# A nanobody interface on sorbitol dehydrogenase, residue by residue

The target is a sorbitol dehydrogenase from Chloroflexota, and the sequence shown may be a single domain of it.

Target sequence: MDILVNNAGVIVVSPIEDVTPEDWDLIFDVNAKGLFFLSQIACVPMRKQSSGKIINMASGAGRTGDAYAAAYSASKATVMSITRCFAMAMGAYNVNVNGIAPGIVRTPFWDKLDDEFAQIFGNDPGDRWNEIAENVVLGRPGVAEDVVPMAIFLAGSGSDYITGQTYNVEGGIVMS

Starting nanobody: EVQLVESGGGLVQAGGSLRLSCVASGIPIKYYFMAWYRQPPGNERDWVATIYLGTIMYADSVKGRFTVSRDNAKNTLYLQMNSLEPEDTATYYCWDLRNNIWGQGTLVTVSS

In silico complex, binder last:
Amino acid sequence: MDILVNNAGVIVVSPIEDVTPEDWDLIFDVNAKGLFFLSQIACVPMRKQSSGKIINMASGAGRTGDAYAAAYSASKATVMSITRCFAMAMGAYNVNVNGIAPGIVRTPFWDKLDDEFAQIFGNDPGDRWNEIAENVVLGRPGVAEDVVPMAIFLAGSGSDYITGQTYNVEGGIVMS
Amino acid sequence: EVQLVESGGGLVQAGGSLRLSCVASGIPIKYYFMAWYRQPPGNERDWVATIYLGTIMYADSVKGRFTVSRDNAKNTLYLQMNSLEPEDTATYYCWDLRNNIWGQGTLVTVSS
Repeated sequence: MDILVNNAGVIVVSPIEDVTPEDWDLIFDVNAKGLFFLSQIACVPMRKQSSGKIINMASGAGRTGDAYAAAYSASKATVMSITRCFAMAMGAYNVNVNGIAPGIVRTPFWDKLDDEFAQIFGNDPGDRWNEIAENVVLGRPGVAEDVVPMAIFLAGSGSDYITGQTYNVEGGIVMS
Repeated sequence: EVQLVESGGGLVQAGGSLRLSCVASGIPIKYYFMAWYRQPPGNERDWVATIYLGTIMYADSVKGRFTVSRDNAKNTLYLQMNSLEPEDTATYYCWDLRNNIWGQGTLVTVSS
């Protein structure tokens, strides 16, 4: 096992008062618990070979929070902490553990999520997408092609002296 | 009540194939971390494979020979085992991370 990319993510959109224990458990089981234990499994061969790269997908929401995605935001902040913990534990074995915090990346999945936001806020589908584009410093939402080069860099030898870090790739929405 | 029931084990000649099933009840398996483990006679459980969202991982000893899949409509996890070797002889278990629940296991015996 040379490279593990933890690209797990589920989100439930709701105001804080409507977050259920079931939604909380779904989000944390997938975004945090699953990521932790998959990384634990991958670390076994990585320790034996004294090499490996783990890349964890966090989110800008894990840095800033989001009033309508509180459990998701909390889970993605947890991913950043897990990234640091594994980096500390695996450093002696020449294993790098880093993260990526993307902004909003337009995908077919996002279009479906945008419909859920429209129902909550009473606006048309796509209105949130246009609003996001206006607030991104680089003037557009992201696409998967914006994130892939960072993942490739963190997976390769160019990142050998980088560990425990989570990098923002979000067009200027989140500066940390 | 959450239950996992494995099936499909049996006696097979070296080089043969088997497909194991794990039927889940009381919880959906879609999205969630599920794994196959095996316990050879007189030994501890060894990890075999994991499926978790769009990620599938295999132990080096089974990579290229075993395939994990799931059928969400039947709430069933599968392990397709090809090119079986005598060292694949074990009781095979499915595992649900969420509840830390194991099935009862299904025995696979590979004769040389």

Everything below is computed, not measured: the structures are predicted, and each verdict comes from a structure prediction model's scoring of the interface, not from an assay. Residue numbers simply count along each chain.

## The CDR3 loop

Step 1 changes one residue near the tip of CDR3. The model suggests that Asn99 to Phe leaves affinity for the target higher than before, so the replacement is kept. Neither Asn99 nor Phe99 has a steady target contact. The visible changes lie elsewhere: binder Tyr31 gains target Val10 and Val30, while Thr50 trades Leu38 for Ile41 and Leu53 loses Ala8. Any benefit from the aromatic ring is therefore probably indirect, and the contacts don't settle how it arises.

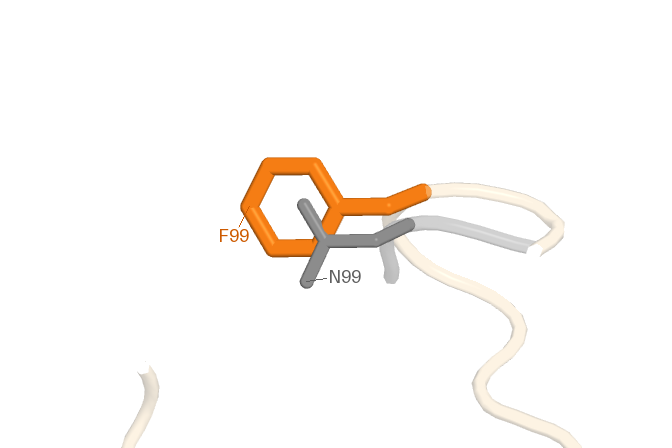
Close-up of Asn99 to Phe, old side chain gray and new one orange, with target residues blue in these views, though none is near enough to be drawn here. These views use one predicted model apiece and draw its polar contacts as dashes; the text counts only contacts that most of the models share.

Step 2 moves two residues back along CDR3. Predicted consequence of Leu97 to Glu: greatly weakened binding, and the incumbent stays. Leu97 lies against Lys33 and Phe37 on a target helix, and its backbone hydrogen-bonds to Lys33. The model can't place Glu97 with confidence. A likely reason is that a charged side chain is a poor partner for nonpolar Phe37, and the nearby positive Lys33 doesn't make up for it.

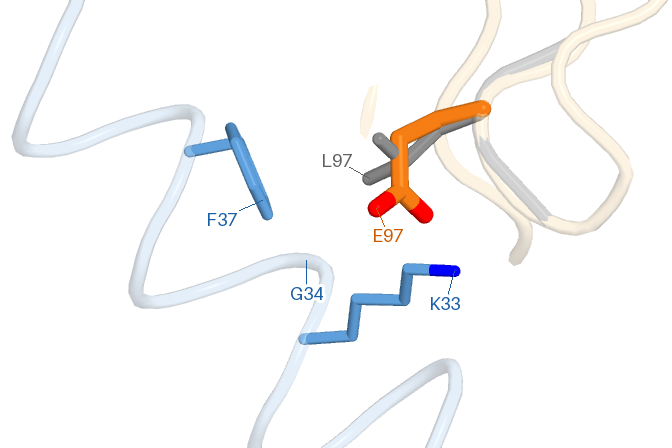
Close-up of Leu97 to Glu, laid onto the earlier design's pose, with target Lys33, Gly34 and Phe37.

## CDR2 and its neighbors

Step 3 makes two replacements in CDR2. Grafting Tyr52 to Leu and Gly54 to Asp onto the incumbent is predicted to improve its grip on the target, and both are carried forward. Tyr52 sits against Val30, Gly34, Leu35 and Leu38, with its side chain hydrogen-bonded to the backbone of Val30 and Leu35. Leu52 gives up those bonds and rests on Ala8, Val30 and Gly34. Position 54 has no steady contact either way. Perhaps a compact nonpolar side chain suits this largely nonpolar patch, but the two changes arrive together and can't be credited separately.

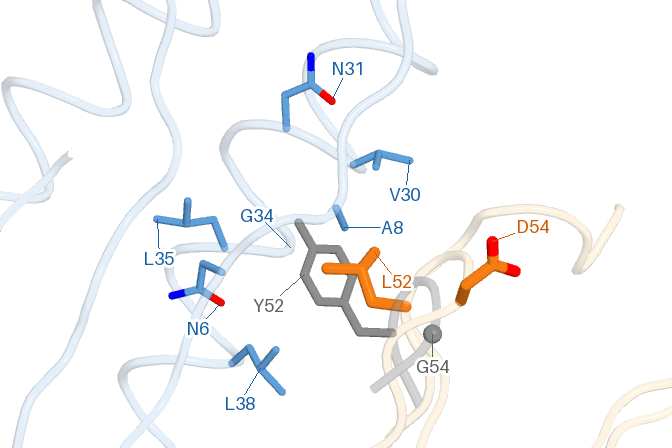
Close-up of Tyr52 to Leu and Gly54 to Asp, with target residues including Ala8, Val30, Gly34, Leu35 and Leu38.

Step 4 pairs a CDR1 change with one in CDR3. The model suggests that Tyr32 to Trp with Leu97 to Phe leaves affinity for the target far lower than before, so neither is adopted. In the incumbent, Tyr32 meets target Leu26 and Asp29, while Leu97 covers Lys33 and Phe37. Neither new side chain is placed reliably. Extra aromatic bulk may be hard to accommodate here, though the pair can't show which position is at fault.

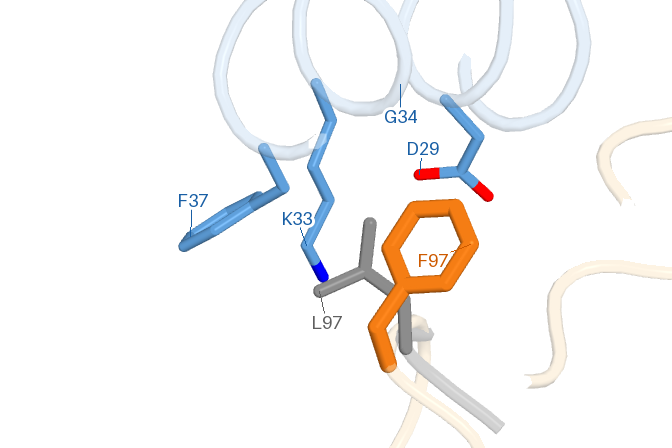
Close-up of Leu97 to Phe, with target Asp29, Lys33, Gly34 and Phe37.

Step 5 returns to CDR2. Predicted consequence of Thr55 to Leu: strengthened binding, which makes this the new incumbent. Thr55 only grazes Ala8 and Leu38 of the target, whereas Leu55 settles firmly against Leu38. The simplest inference is that a larger, fully nonpolar side chain is a better match for a leucine than a small polar one.

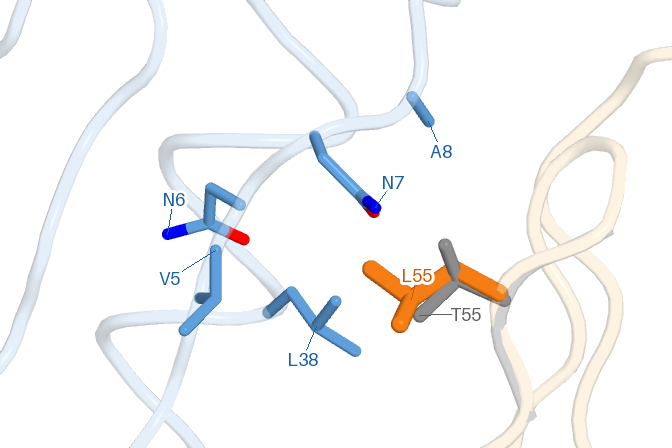
Close-up of Thr55 to Leu, with target residues including Asn7, Ala8 and Leu38.

## CDR1 and the helix it faces

Step 6 tests a smaller side chain in CDR1. Grafting Phe33 to Leu onto the incumbent is predicted to leave its grip on the target about the same, and the incumbent keeps Phe33. Phe33 touches Gly34, Phe37 and Leu38 on the target helix; Leu33 keeps Gly34 and Leu38 but lets go of Phe37. Elsewhere, Met57 gains Ala42 and Leu53 loses Gly9. Both side chains are nonpolar, which may be why either one serves.

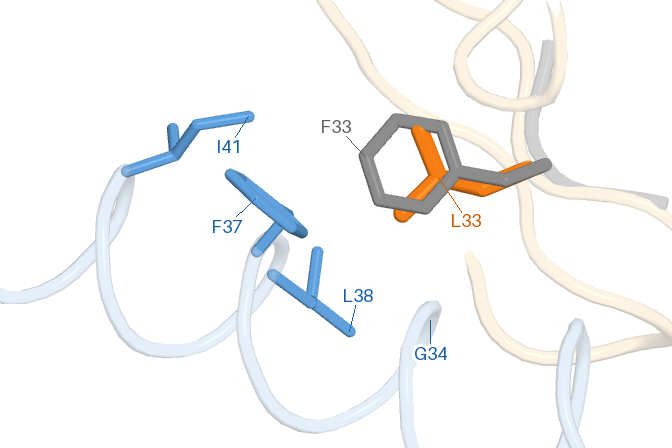
Close-up of Phe33 to Leu, with target Gly34, Phe37, Leu38 and Ile41.

Step 7 goes back to CDR3. The model suggests that Leu97 to Gln leaves affinity for the target far lower than before, and the incumbent is unchanged. Gln97 still lies against Lys33 and Phe37, just as Leu97 does, so the contacts alone don't explain the drop. Polarity is a plausible cause: an amide gains less than a leucine from sitting beside Phe37.

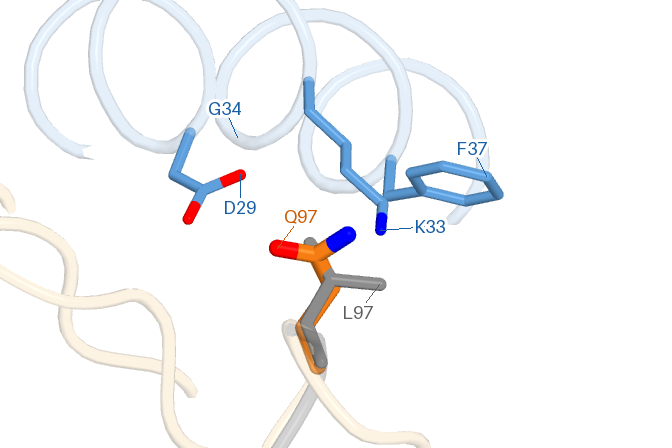
Close-up of Leu97 to Gln, with target Asp29, Lys33, Gly34 and Phe37.

Step 8 alters CDR1 again. Predicted consequence of Tyr31 to Met: greatly weakened binding, so Tyr31 remains. In the incumbent, Tyr31 rests on target Leu26, a helix residue. Met31 has no dependable placement. Since methionine is itself nonpolar and fairly long, the missing feature may be the aromatic ring.

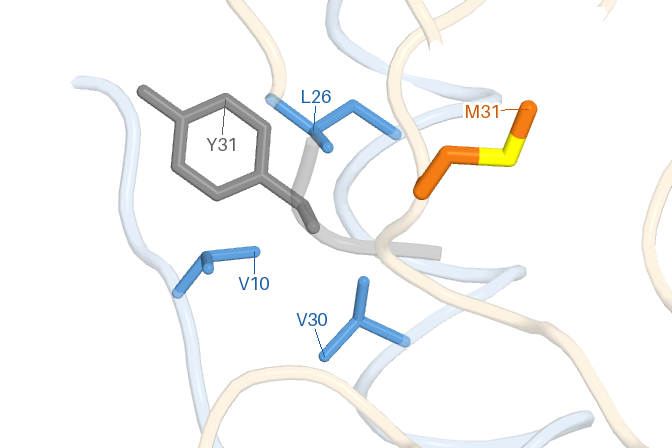
Close-up of Tyr31 to Met, laid onto the earlier design's pose, with target Val10, Leu26 and Val30.

Step 9 makes four replacements across CDR1 and CDR2. Grafting Phe33 to Lys, Leu52 to Ile, Leu53 to Tyr and Leu55 to Ala onto the incumbent is predicted to loosen its grip on the target severely, and none is kept. The original side chains form a nonpolar set: Phe33 on Gly34, Phe37 and Leu38; Leu52 on Ala8, Val30 and Gly34; Leu53 on Ala8, Gly9 and Val10; Leu55 on Leu38. None of the four newcomers is positioned with confidence. A charge at 33 and a shortened side chain at 55 both look unfavorable for such surroundings, but the blame can't be divided.

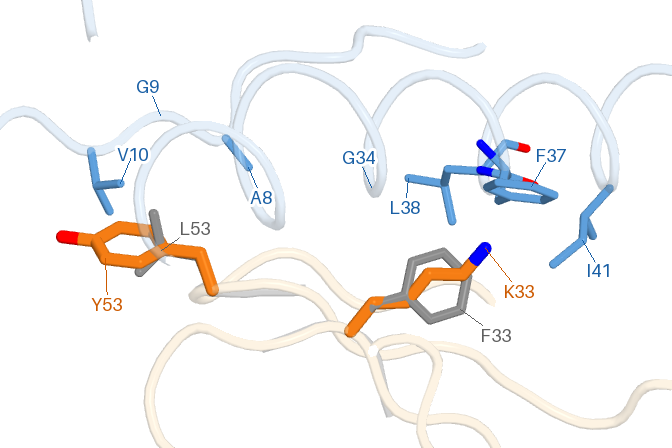
Close-up of Leu53 to Tyr and Phe33 to Lys, laid onto the earlier design's pose, with target residues including Ala8, Val10, Phe37 and Leu38.

Step 10 changes Tyr31's neighbor. The model suggests that Tyr32 to Ile leaves affinity for the target far lower than before, and Tyr32 stays. Tyr32 touches Leu26 and Asp29; Ile32 finds no steady partner. Binder Arg98 gains a salt bridge with target Asp29, and Leu53 gains Val30 but loses Ala8 and Gly9. One possible cost is a nonpolar side chain left without a nonpolar partner, which the new salt bridge doesn't offset.

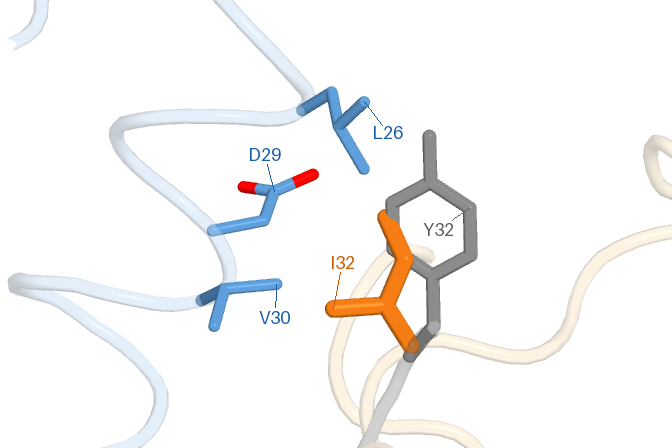
Close-up of Tyr32 to Ile, with target Leu26, Asp29 and Val30.

## Loop anchors at 97 and 53

Step 11 puts a short acidic side chain in CDR3. Predicted consequence of Leu97 to Asp: greatly weakened binding, leaving the incumbent in place. Leu97's contacts with Lys33 and Phe37 are replaced by a side chain the model can't position reliably. As a charged, shorter residue, aspartate probably offers Phe37 too little nonpolar surface.

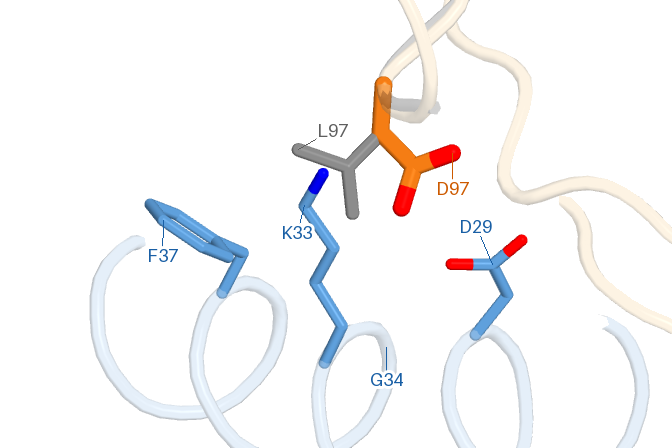
Close-up of Leu97 to Asp, laid onto the earlier design's pose, with target Asp29, Lys33, Gly34 and Phe37.

Step 12 turns to CDR2. Grafting Leu53 to Pro onto the incumbent is predicted to loosen its grip on the target severely, so Leu53 is retained. Leu53 reaches the target loop at Ala8, Gly9 and Val10, while Pro53 has no trustworthy placement. Proline is smaller and restricts the backbone, and either property could disturb this contact.

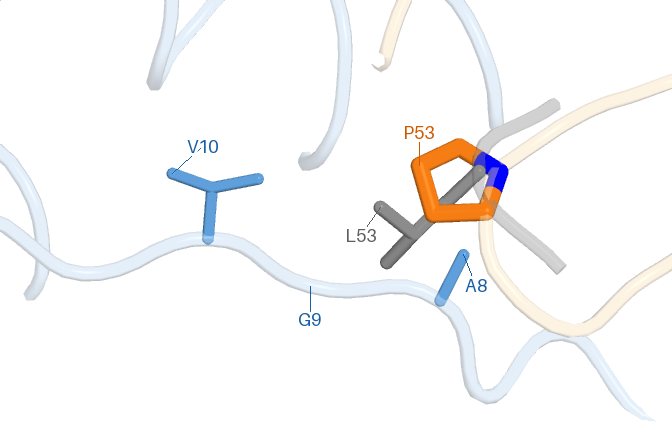
Close-up of Leu53 to Pro, with target Ala8, Gly9 and Val10.

## All three loops together

Step 13 combines four replacements. The model suggests that Tyr32 to Ser, Phe33 to Leu, Met57 to Ile and Arg98 to Lys leave affinity for the target higher than before, and all four enter the new incumbent. Ser32 drops Tyr32's contacts with Leu26 and Asp29. Leu33 keeps Gly34 and Leu38 without Phe37, and Ile57 keeps Met1 and Leu38 without Ile41. Lys98 forms a salt bridge with Asp29, where Arg98 had only lain against it. Around them, Tyr31 gains Val10 and Val30, Trp47 gains Met1, and Leu53 loses Val10. The opposite charges of Lys98 and Asp29 may help, but the four effects can't be untangled; Phe33 to Leu alone was roughly neutral.

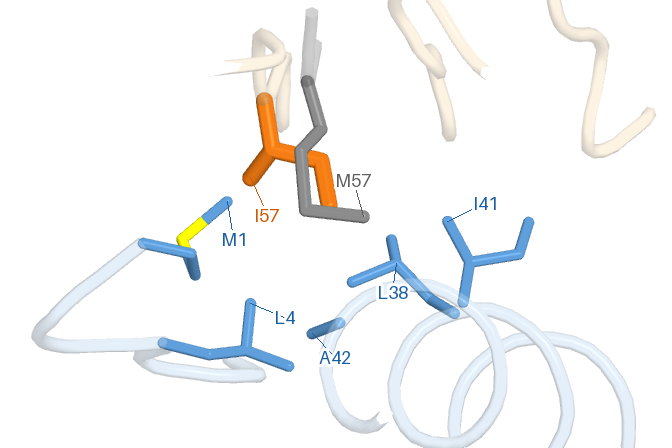
Close-up of Met57 to Ile, with target Met1, Leu4, Leu38, Ile41 and Ala42.

Step 14 enlarges a CDR2 side chain. Predicted consequence of Leu55 to Phe: greatly weakened binding, and Leu55 holds its place. Leu55 contacts Ala8 and Leu38; Phe55 keeps Ala8 but exchanges Leu38 for Asn7. The larger ring seems to trade a nonpolar partner for a polar one.

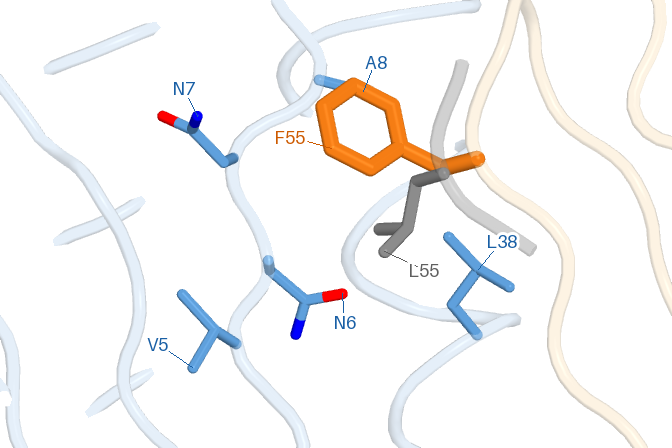
Close-up of Leu55 to Phe, with target residues including Asn7, Ala8 and Leu38.

Step 15 joins CDR2 and CDR3 changes. Grafting Tyr58 to Phe and Leu97 to Tyr onto the incumbent is predicted to loosen its grip on the target, so both are dropped. Position 58 makes only marginal contact with Met1 before and after. Tyr97 keeps Lys33 and Phe37, adds Gly34, and its side chain hydrogen-bonds to the backbone of Asp29; Leu33 also gains Phe37. These added contacts don't explain the decline. The bulkier, more polar side chain at 97 may carry a cost, but the pairing leaves that open.

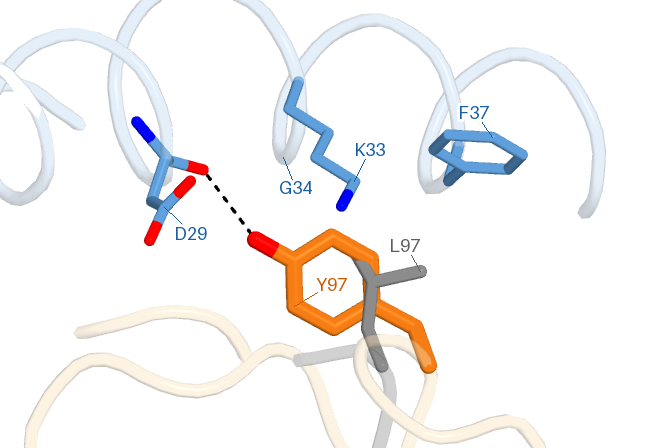
Close-up of Leu97 to Tyr, with target Asp29, Lys33, Gly34 and Phe37.

Step 16 tries a ring at another CDR2 position. The model suggests that Ile57 to Phe leaves affinity for the target far lower than before, and Ile57 stays. Phe57 retains Met1 and Leu38 and even adds Leu4, so lost contact isn't the explanation. Crowding by the larger ring is a reasonable guess.

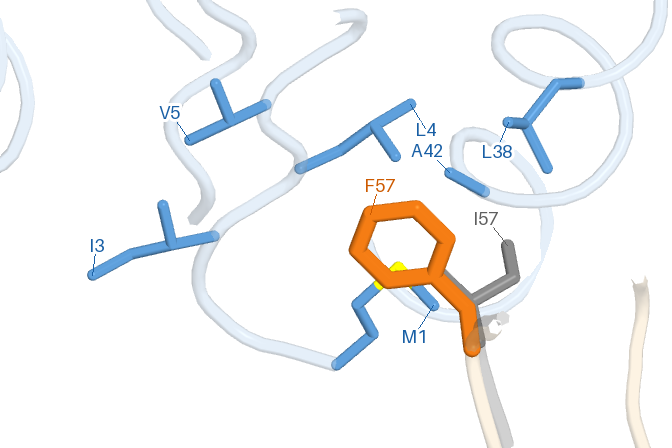
Close-up of Ile57 to Phe, with target residues including Met1, Leu4 and Leu38.

## The assembled interface

The overall best is the incumbent from step 13, predicted to bind far better than the starting nanobody.

Final nanobody: EVQLVESGGGLVQAGGSLRLSCVASGIPIKYSLMAWYRQPPGNERDWVATILLDLIIYADSVKGRFTVSRDNAKNTLYLQMNSLEPEDTATYYCWDLKFNIWGQGTLVTVSS

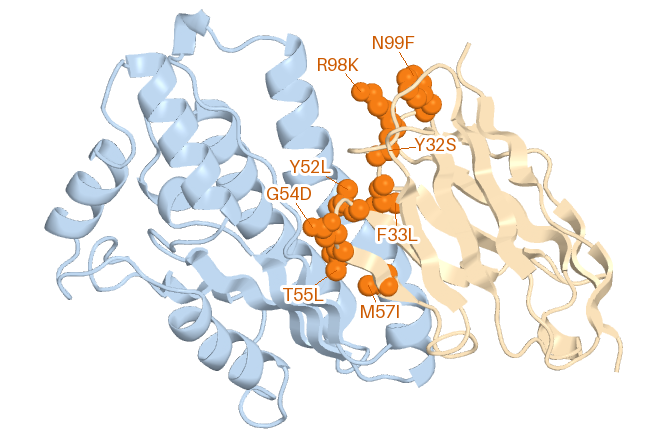
The whole final complex, target pale blue and nanobody pale orange, with side chains that differ from the start shown as orange spheres.

## What this target wants from a binder

The predictions favor a mostly nonpolar surface against the target's Met1, the loop at Ala8 to Val10, and the helix carrying Val30, Gly34, Phe37 and Leu38.

Leucine at 97 is the clearest requirement: Glu, Gln and Asp each fail alone, and Phe and Tyr fare worse in pairs. Leucine is also favored at 55, where Thr is too slight and Phe does badly, and at 53, where Pro fails. Leu52 belongs to a successful pair, so its own share is uncertain. Position 57 accepts Met or Ile but not Phe, and 33 takes Phe or Leu about equally.

Tyr31 looks worth keeping, since Met is a poor substitute. At 32, Ile fails alone, while Ser is tolerated within a successful group. A positive residue at 98 suits target Asp29, though the benefit of Lys over Arg isn't isolated. Phe99 helps without touching the target, for reasons that remain unclear.

What the predictions advise against is charge or polarity at 97, larger rings at 55 and 57, and proline at 53. They also warn against counting contacts alone: several replacements keep or add them and are still predicted to bind less well.